Nanobody replacements against a Flammeovirgaceae tetratricopeptide repeat protein

Target, a tetratricopeptide repeat protein from Flammeovirgaceae (possibly one domain of it): MSGNNSTDKLAEEFKKVKANIRKLKETGFFKEGIAIINEISKVSFDFDIHVAKNTPEEDLMVLLEDHRQLNYFQLNILAELLMLEGEIYYEMKNYEDSKICHEVALRIFMHIDERDENPYSIDIMDRMTKNMEMLQRIKTEMNK

Starting nanobody, numbered sequentially along the chain like the target: EVQLVESGGGLVQAGGSLRLSCVASGITISKRLLAWYRQPPGNERDWVATIAGKSSKVADSVKGRFTVSRDNAKNTLYLQMNSLEPEDTATYYCWDNKEEIWGQGTLVTVSS

Modelled complex:
Amino acid sequence: MSGNNSTDKLAEEFKKVKANIRKLKETGFFKEGIAIINEISKVSFDFDIHVAKNTPEEDLMVLLEDHRQLNYFQLNILAELLMLEGEIYYEMKNYEDSKICHEVALRIFMHIDERDENPYSIDIMDRMTKNMEMLQRIKTEMNK
Amino acid sequence: EVQLVESGGGLVQAGGSLRLSCVASGITISKRLLAWYRQPPGNERDWVATIAGKSSKVADSVKGRFTVSRDNAKNTLYLQMNSLEPEDTATYYCWDNKEEIWGQGTLVTVSS
């Protein structure tokens, strides 16, 4: 049976969590937003999101897919969490941590786009484009 | 040394078509996140299209008229522009996300 009730529940919960994190960002509760992101990674994946952020680009997907055995849905959620964290760091003017978050998120989304037939290809392209544009904005901010 | 070189711009009448090329050297473009931007005279650079592994997307303003593609054998990114309008007049640039570099640009002028 390919359907997974725990995956469906996680998708529904994740939609609400994203909205909450965005509200925290919009209202200036940055540390609280980051704390929620870190907790979700630990609770949902038994995974410390900082490990992904500290893994060299060439080793990232071996870590996530082969060793941690994250499936497609989990990889997508992790990448979206990284995008949100990166947005928060950007608002905090912490451009170094923002850059890392968006780079790691983008690498994961690009892997998803490459690996198989993606029924949500337009959604992935939108997220990759948004990450690319954030990285351009970050570069502008980091260059005096 | 990574380099992106755009070509194919020029003067075209409204309703016409052009195909822009962005030839890459120092990188292999397959699987890379690449983009086209344009800068209308006196305006900011606007996003036009993005292409990644298997997927691509164009801006709403050019949807149905512009198509982005790549030819891995020629290490070249393309922008096919159909049904051109005077509002498409701009310098067009390609962008490689990983190296964070722009090409030099190619000017497209669409006359009415």

All structures and outcomes here are computed predictions that have not been verified by measurement.

Design 1. The predicted effect of Leu33→Trp and Asn97→Gly on binding is strongly negative. In the starting nanobody, Leu33 of CDR1 rests against the target's Leu106, Met110 and Met132, and Asn97 of CDR3 also meets Met132. The variant has no reliable pose. Tryptophan may crowd this hydrophobic patch while glycine leaves a gap, but the two effects cannot be separated.

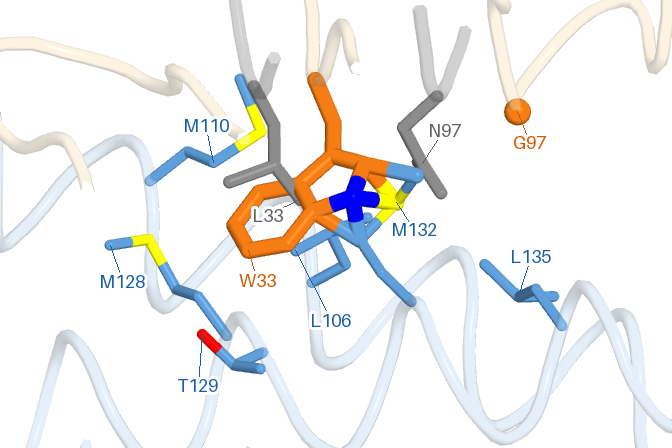
Leu33→Trp and Asn97→Gly near the target's Leu106, Met110 and Met132, with old side chains gray, new ones orange and target residues blue. Dashes in these pictures mark polar contacts in a single prediction; some don't hold up in repeat predictions, and the text doesn't count them.

Design 2. The computed binding call for Ile51→Arg is a large loss. Ile51, in CDR2, only grazes the target's Met125, yet the arginine variant cannot be placed with confidence. So light a contact does not explain the result. This position usually faces a nanobody's core, where a charge could unsettle the loop.

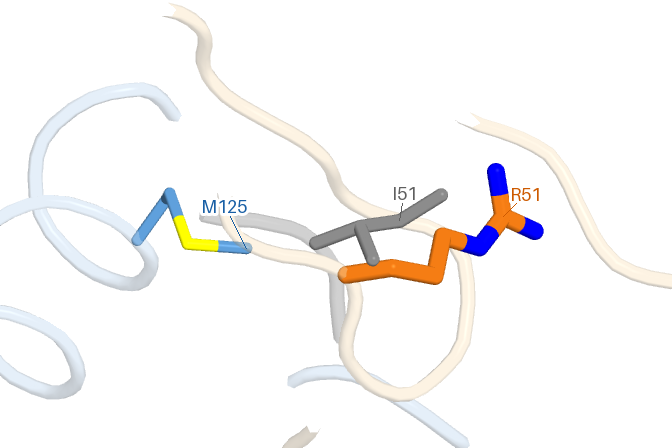
Ile51→Arg beside the target's Met125.

Design 3. The modelled interaction between the target and the Lys31→Gly, Arg32→Asp, Lys54→Arg variant benefits. In CDR1, position 31 gives up its contact with the target's Glu114, and both new residues merely brush Met110. In CDR2, Arg54 keeps the backbone hydrogen bond to the target's Asp113 and now lies against both Asp113 and Glu114. The nanobody's Leu33 also reaches Met128. Arginine plausibly suits this acidic stretch, though no replacement can be credited alone. All three enter the parent sequence, on which the next design is built.

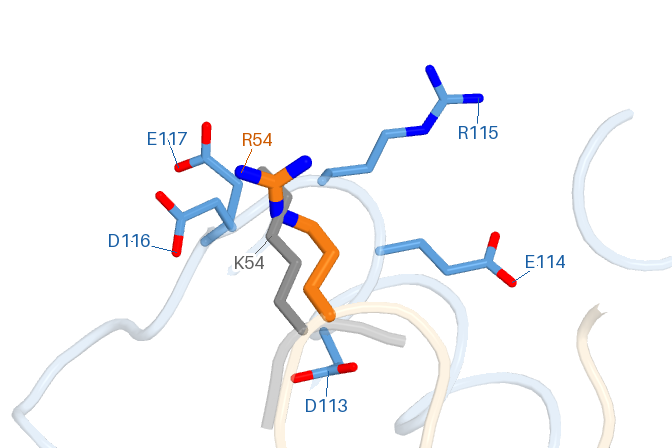
Lys54→Arg beside the target's Asp113, Glu114, Asp116 and Glu117.

Design 4. When Leu33→Gln, Ser56→Gly and Asn97→Leu are applied, contact with the target should weaken sharply. No dependable pose emerges. Glutamine brings a polar amide to the target's leucine and methionine patch, a likely cost. However, the changes at Asn97, beside the target's Met132, and Ser56, at the fringe of Met125, may also contribute.

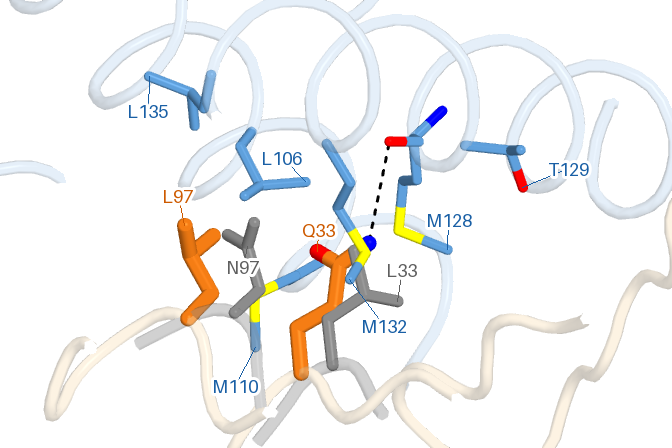
Leu33→Gln and Asn97→Leu near the target's Leu106, Met110, Met128 and Met132.

Design 5. The predicted effect of Ala52→Gly on binding is positive. The alanine in CDR2 presses against the target's Met125 and Met128, whereas glycine only skims these and Asp113. Its neighbors gain, however: Arg54 hydrogen-bonds to the backbone of the target's Asp116, and the backbone of Ser55 bonds to Asp113. Removing the methyl group probably lets the loop settle into a better hydrogen-bonding position. Gly52 joins the parent sequence.

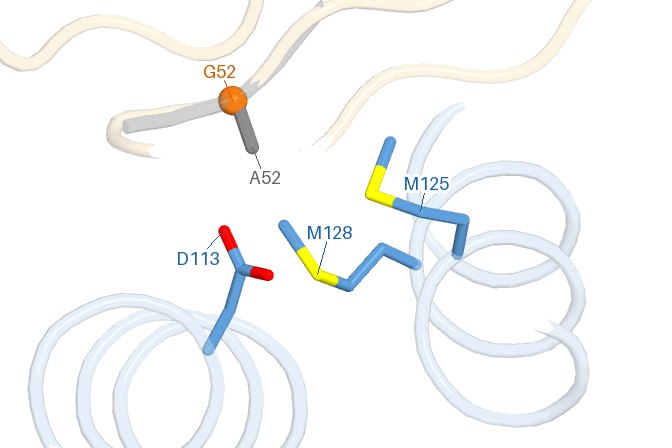
Ala52→Gly among the target's Asp113, Met125 and Met128.

Design 6. For Leu33→Ile with Ser56→Leu, the computed binding call is a large loss. Ile33 keeps the target's Met128 and Met132 but loses Leu106 and Met110, while Leu56, like serine, hardly meets Met125. The nanobody's Ala35 and Tyr37 lose Met132, and Tyr37 also loses its hydrogen bond to Glu133. A new backbone bond from Arg54 to the target's Asp113 does not compensate. Isoleucine branches closer to the backbone than leucine, so shape may matter here as well as hydrophobicity.

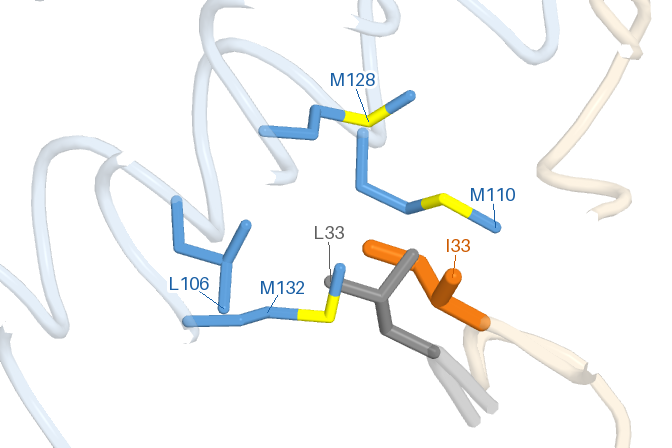
Leu33→Ile facing the target's Leu106, Met110, Met128 and Met132.

Design 7. The modelled interaction between the target and the Gly53→Arg, Arg54→Asn variant suffers. Arg53 forms a salt bridge with the target's Glu114, which glycine scarcely reaches. Yet position 54 trades its hydrogen bonds to Asp113 and Asp116 for one to the Glu114 backbone, and the nanobody's Ser55 loses its backbone bond to Asp113. The salt bridge appears to be worth less than the disrupted network.

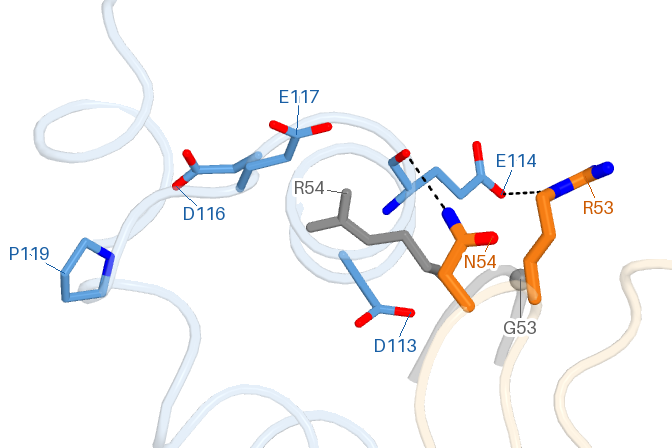
Gly53→Arg and Arg54→Asn near the target's Asp113, Glu114 and Asp116.

Design 8. With Gly53→Ser and Lys57→Gln applied, binding to the target should strengthen. Ser53 turns a marginal contact into a backbone hydrogen bond to the target's Asp113 and a close fit against Glu114. Further along CDR2, Gln57 gives up lysine's salt bridge with the target's Asp126, but hydrogen-bonds to both Asp126 and Thr129 while staying against Met125. An amide can both donate and accept hydrogen bonds, which may suit this pair. Either replacement could be responsible, and both pass into the parent sequence.

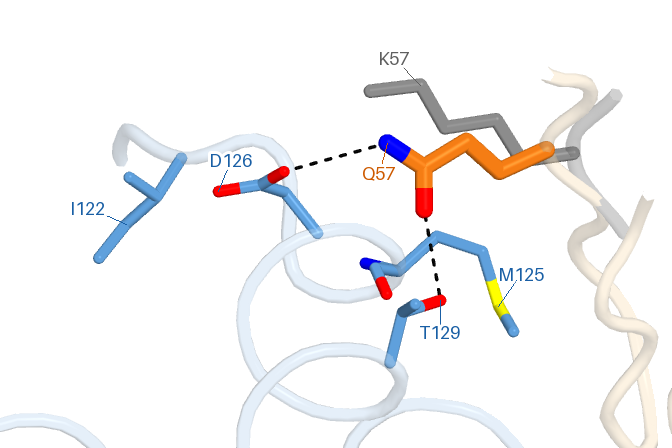
Lys57→Gln beside the target's Met125, Asp126 and Thr129.

Design 9. The expected effect of Gly52→Arg on binding is negative. Unlike glycine, arginine makes salt bridges with the target's Asp113 and Glu114, lies against Met110 and Met128, and bonds to the Met110 backbone. Its neighbors pay for this: the nanobody's Leu33 loses Met110, and Ser53 loses its hold on Asp113 and Glu114. Together with design 5, this suggests that position 52 serves best by leaving room.

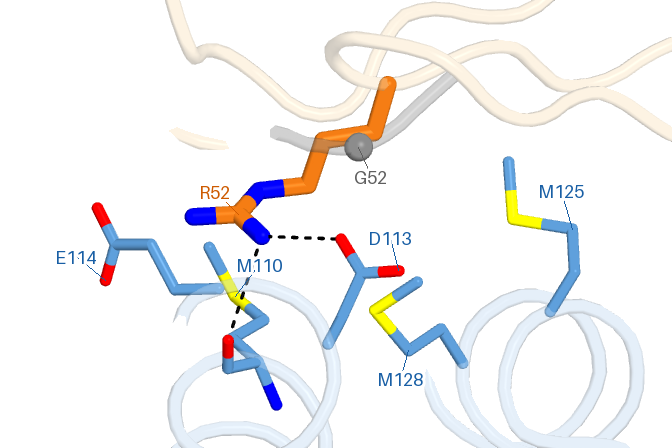
Gly52→Arg among the target's Met110, Asp113, Glu114 and Met128.

Design 10. The predicted binding call for Ser53→Arg and Asn97→Ile is a large loss. In the parent sequence, Ser53 engages the target's Asp113 and Glu114, and Asn97 meets Met132. The variant's placement is too uncertain to interpret. Isoleucine might seem a natural partner for methionine, but it offers no evident help in this pairing.

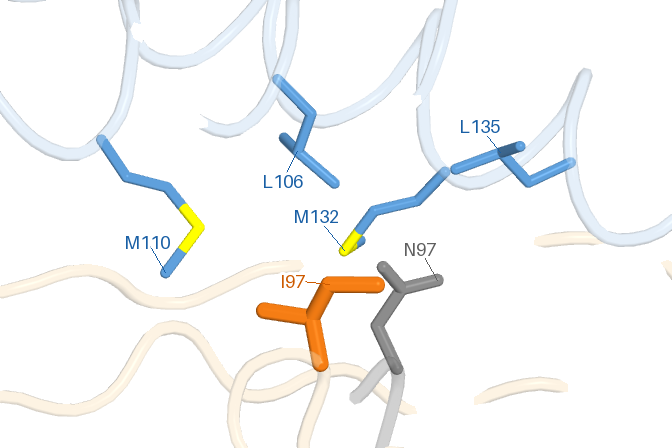
Asn97→Ile near the target's Leu106, Met132 and Leu135.

Design 11. The modelled interaction between the target and the Ala35→Gly, Thr50→Ser variant is essentially unaffected. Each replacement removes a methyl group. Position 35 in CDR1 nearly loses the target's Met132, and positions 50 and 57 in CDR2 lose Met125, but Ser50 preserves the hydrogen bond to Thr129. The framework's Tyr37 and Trp47 gain contact with the target's Glu133, perhaps offsetting the losses. The parent sequence stays as it is.

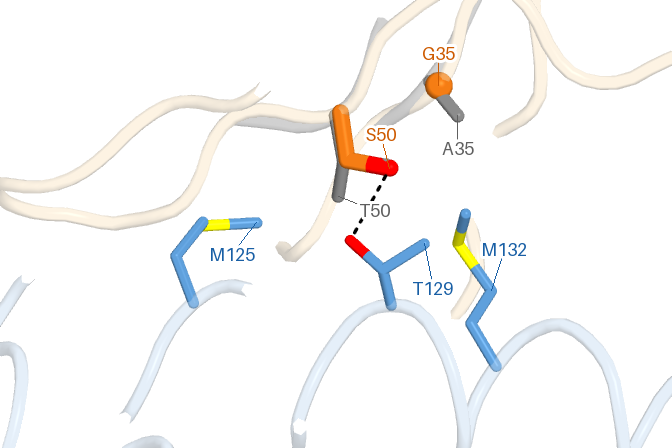
Ala35→Gly and Thr50→Ser near the target's Met125, Thr129 and Met132.

Design 12. When Trp95→His is applied, binding should persist about unchanged. Like tryptophan, histidine at this CDR3 position lies against the target's Met132 and Gln136, and it adds a hydrogen bond to Gln136. That bond may make up for the smaller ring. The parent sequence keeps Trp95.

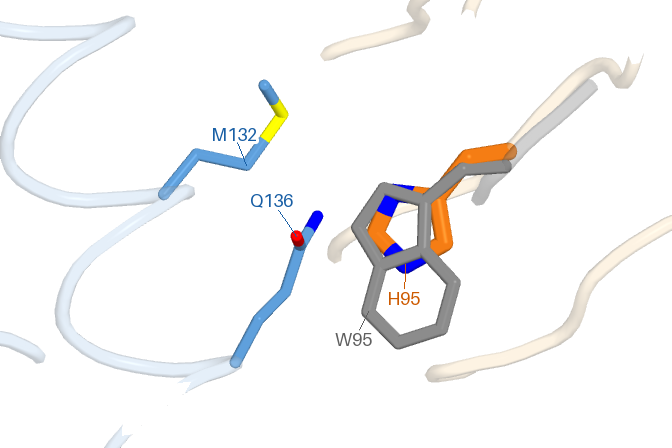
Trp95→His beside the target's Met132 and Gln136.

Design 13. The computed effect of Ser53→Arg and Trp95→Asp on binding is strongly negative. Both make salt bridges, Arg53 with the target's Glu114 and Asp95 with Lys139. In exchange, position 53 loses its backbone bond to Asp113, and position 95 leaves Met132 and Gln136. The nanobody's Tyr37 gains a bond to the Met132 backbone but loses its packing there and its bonds to Glu133 and Gln136. The charge pairs seem a poor substitute for this close fit.

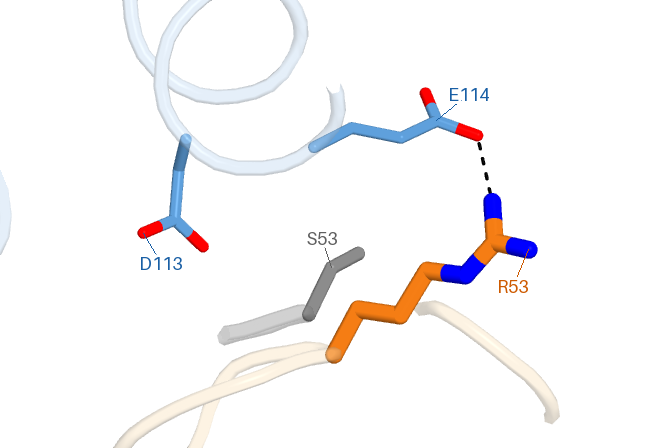
Ser53→Arg beside the target's Asp113 and Glu114.

Design 14. The predicted binding call for Asp32→Ser, Gly52→Pro and Asn97→Gly is a large loss. The variant yields no trustworthy pose. Proline could stiffen and crowd CDR2 near the target's Asp113, and Gly97 has no side chain to offer Met132. The nanobody's Asp32 has only a faint contact with Met110 to lose, but the cause remains unresolved.

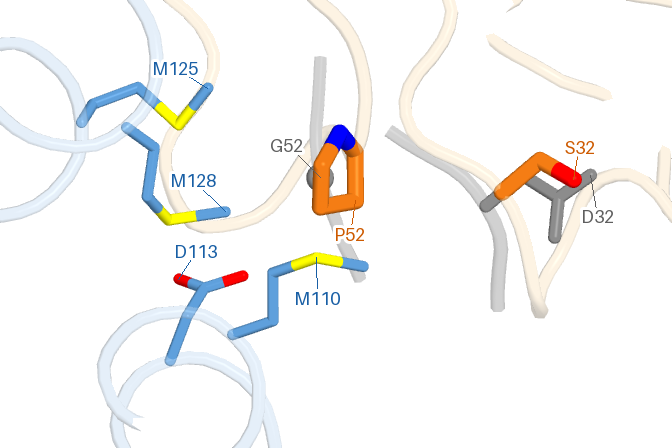
Gly52→Pro and Asp32→Ser near the target's Met110, Asp113, Met125 and Met128, with the variant laid onto the parent's pose.

Design 15. The modelled interaction between the target and the Gly31→Arg, Asn97→Arg variant suffers. Arg31 reaches the target's Glu114, as the original lysine does, and Arg97 leaves Met132 for Leu106. Neither forms a salt bridge. A charge beside a hydrophobic patch may be costly, although either replacement could account for the decline.

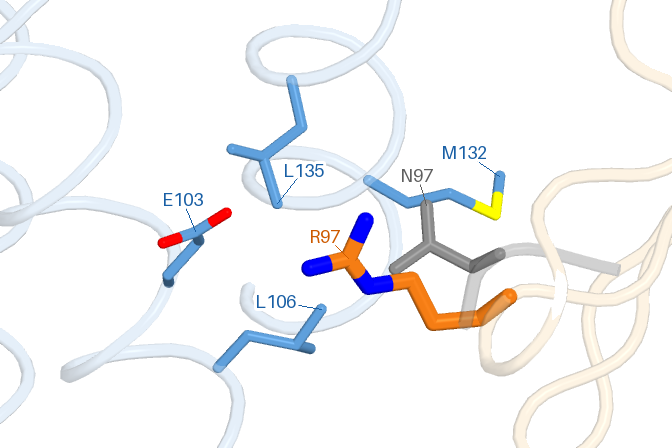
Asn97→Arg near the target's Glu103, Leu106 and Met132.

Design 16. When Leu33→Ile, Ile51→Met and Gln57→Leu are applied, binding should weaken greatly. The nanobody moves to a different site: Ile33 meets the target's Thr55, Asp59 and Leu63, Leu57 meets its Asn54, Thr55 and Pro56, and Met51 has no consistent partner. Leucine cannot make glutamine's hydrogen bonds to the target's Asp126 and Thr129. The move probably reflects a poorer fit at the original site.

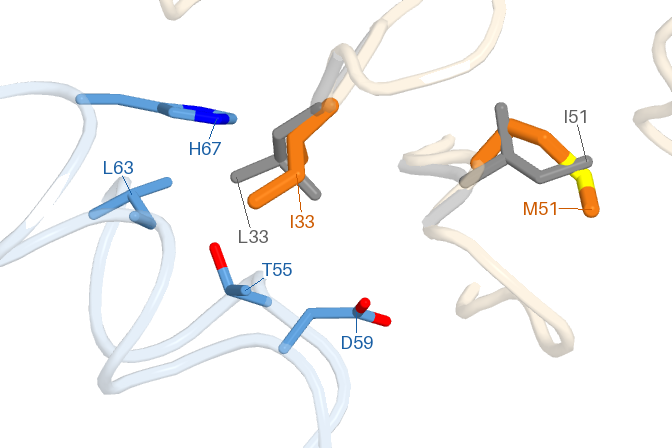
Leu33→Ile and Ile51→Met with the target's Thr55, Asp59 and Leu63, the old binder laid onto the new pose.

Design 8 is the best overall, with a confidently modelled interface and a large predicted improvement over the start. It carries Lys31→Gly, Arg32→Asp, Ala52→Gly, Gly53→Ser, Lys54→Arg and Lys57→Gln.

Final nanobody: EVQLVESGGGLVQAGGSLRLSCVASGITISGDLLAWYRQPPGNERDWVATIGSRSSQVADSVKGRFTVSRDNAKNTLYLQMNSLEPEDTATYYCWDNKEEIWGQGTLVTVSS

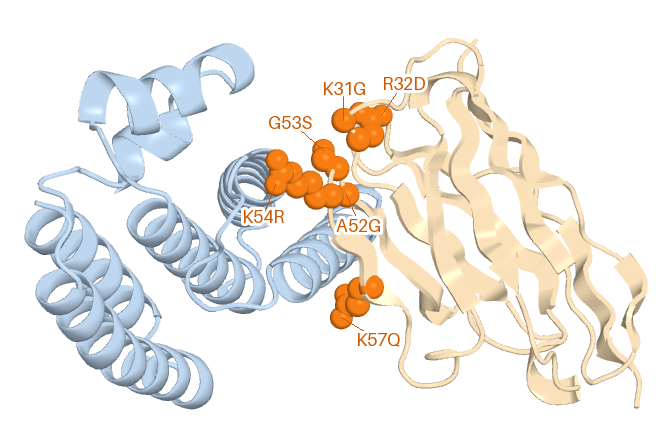
The whole final complex, with the target pale blue, the nanobody pale orange and side chains that differ from the start as orange spheres.

On the target's hydrophobic patch of Leu106, Met110, Met128 and Met132, the predictions favor leucine at nanobody position 33, with Asn97 alongside. Every design that replaces either fares worse, though always with other changes present. Around the target's Met132, Glu133 and Gln136, they favor keeping Tyr37 and a ring at position 95, either tryptophan or histidine.

For the target's acidic stretch, the predictions favor a flexible, hydrogen-bonding CDR2. Gly52 leaves room, the backbones of Ser53, Arg54 and Ser55 bond to the target's Asp113, and Arg54 forms a salt bridge with Glu117. The target's Asp126 and Thr129 are well served by glutamine at nanobody position 57 and a small hydroxyl side chain at 50.

The predictions argue against arginine at nanobody positions 51 and 52 and, less directly, at 53. Although this target offers many charged partners, avoid adding a salt bridge at the expense of existing packing and backbone hydrogen bonds.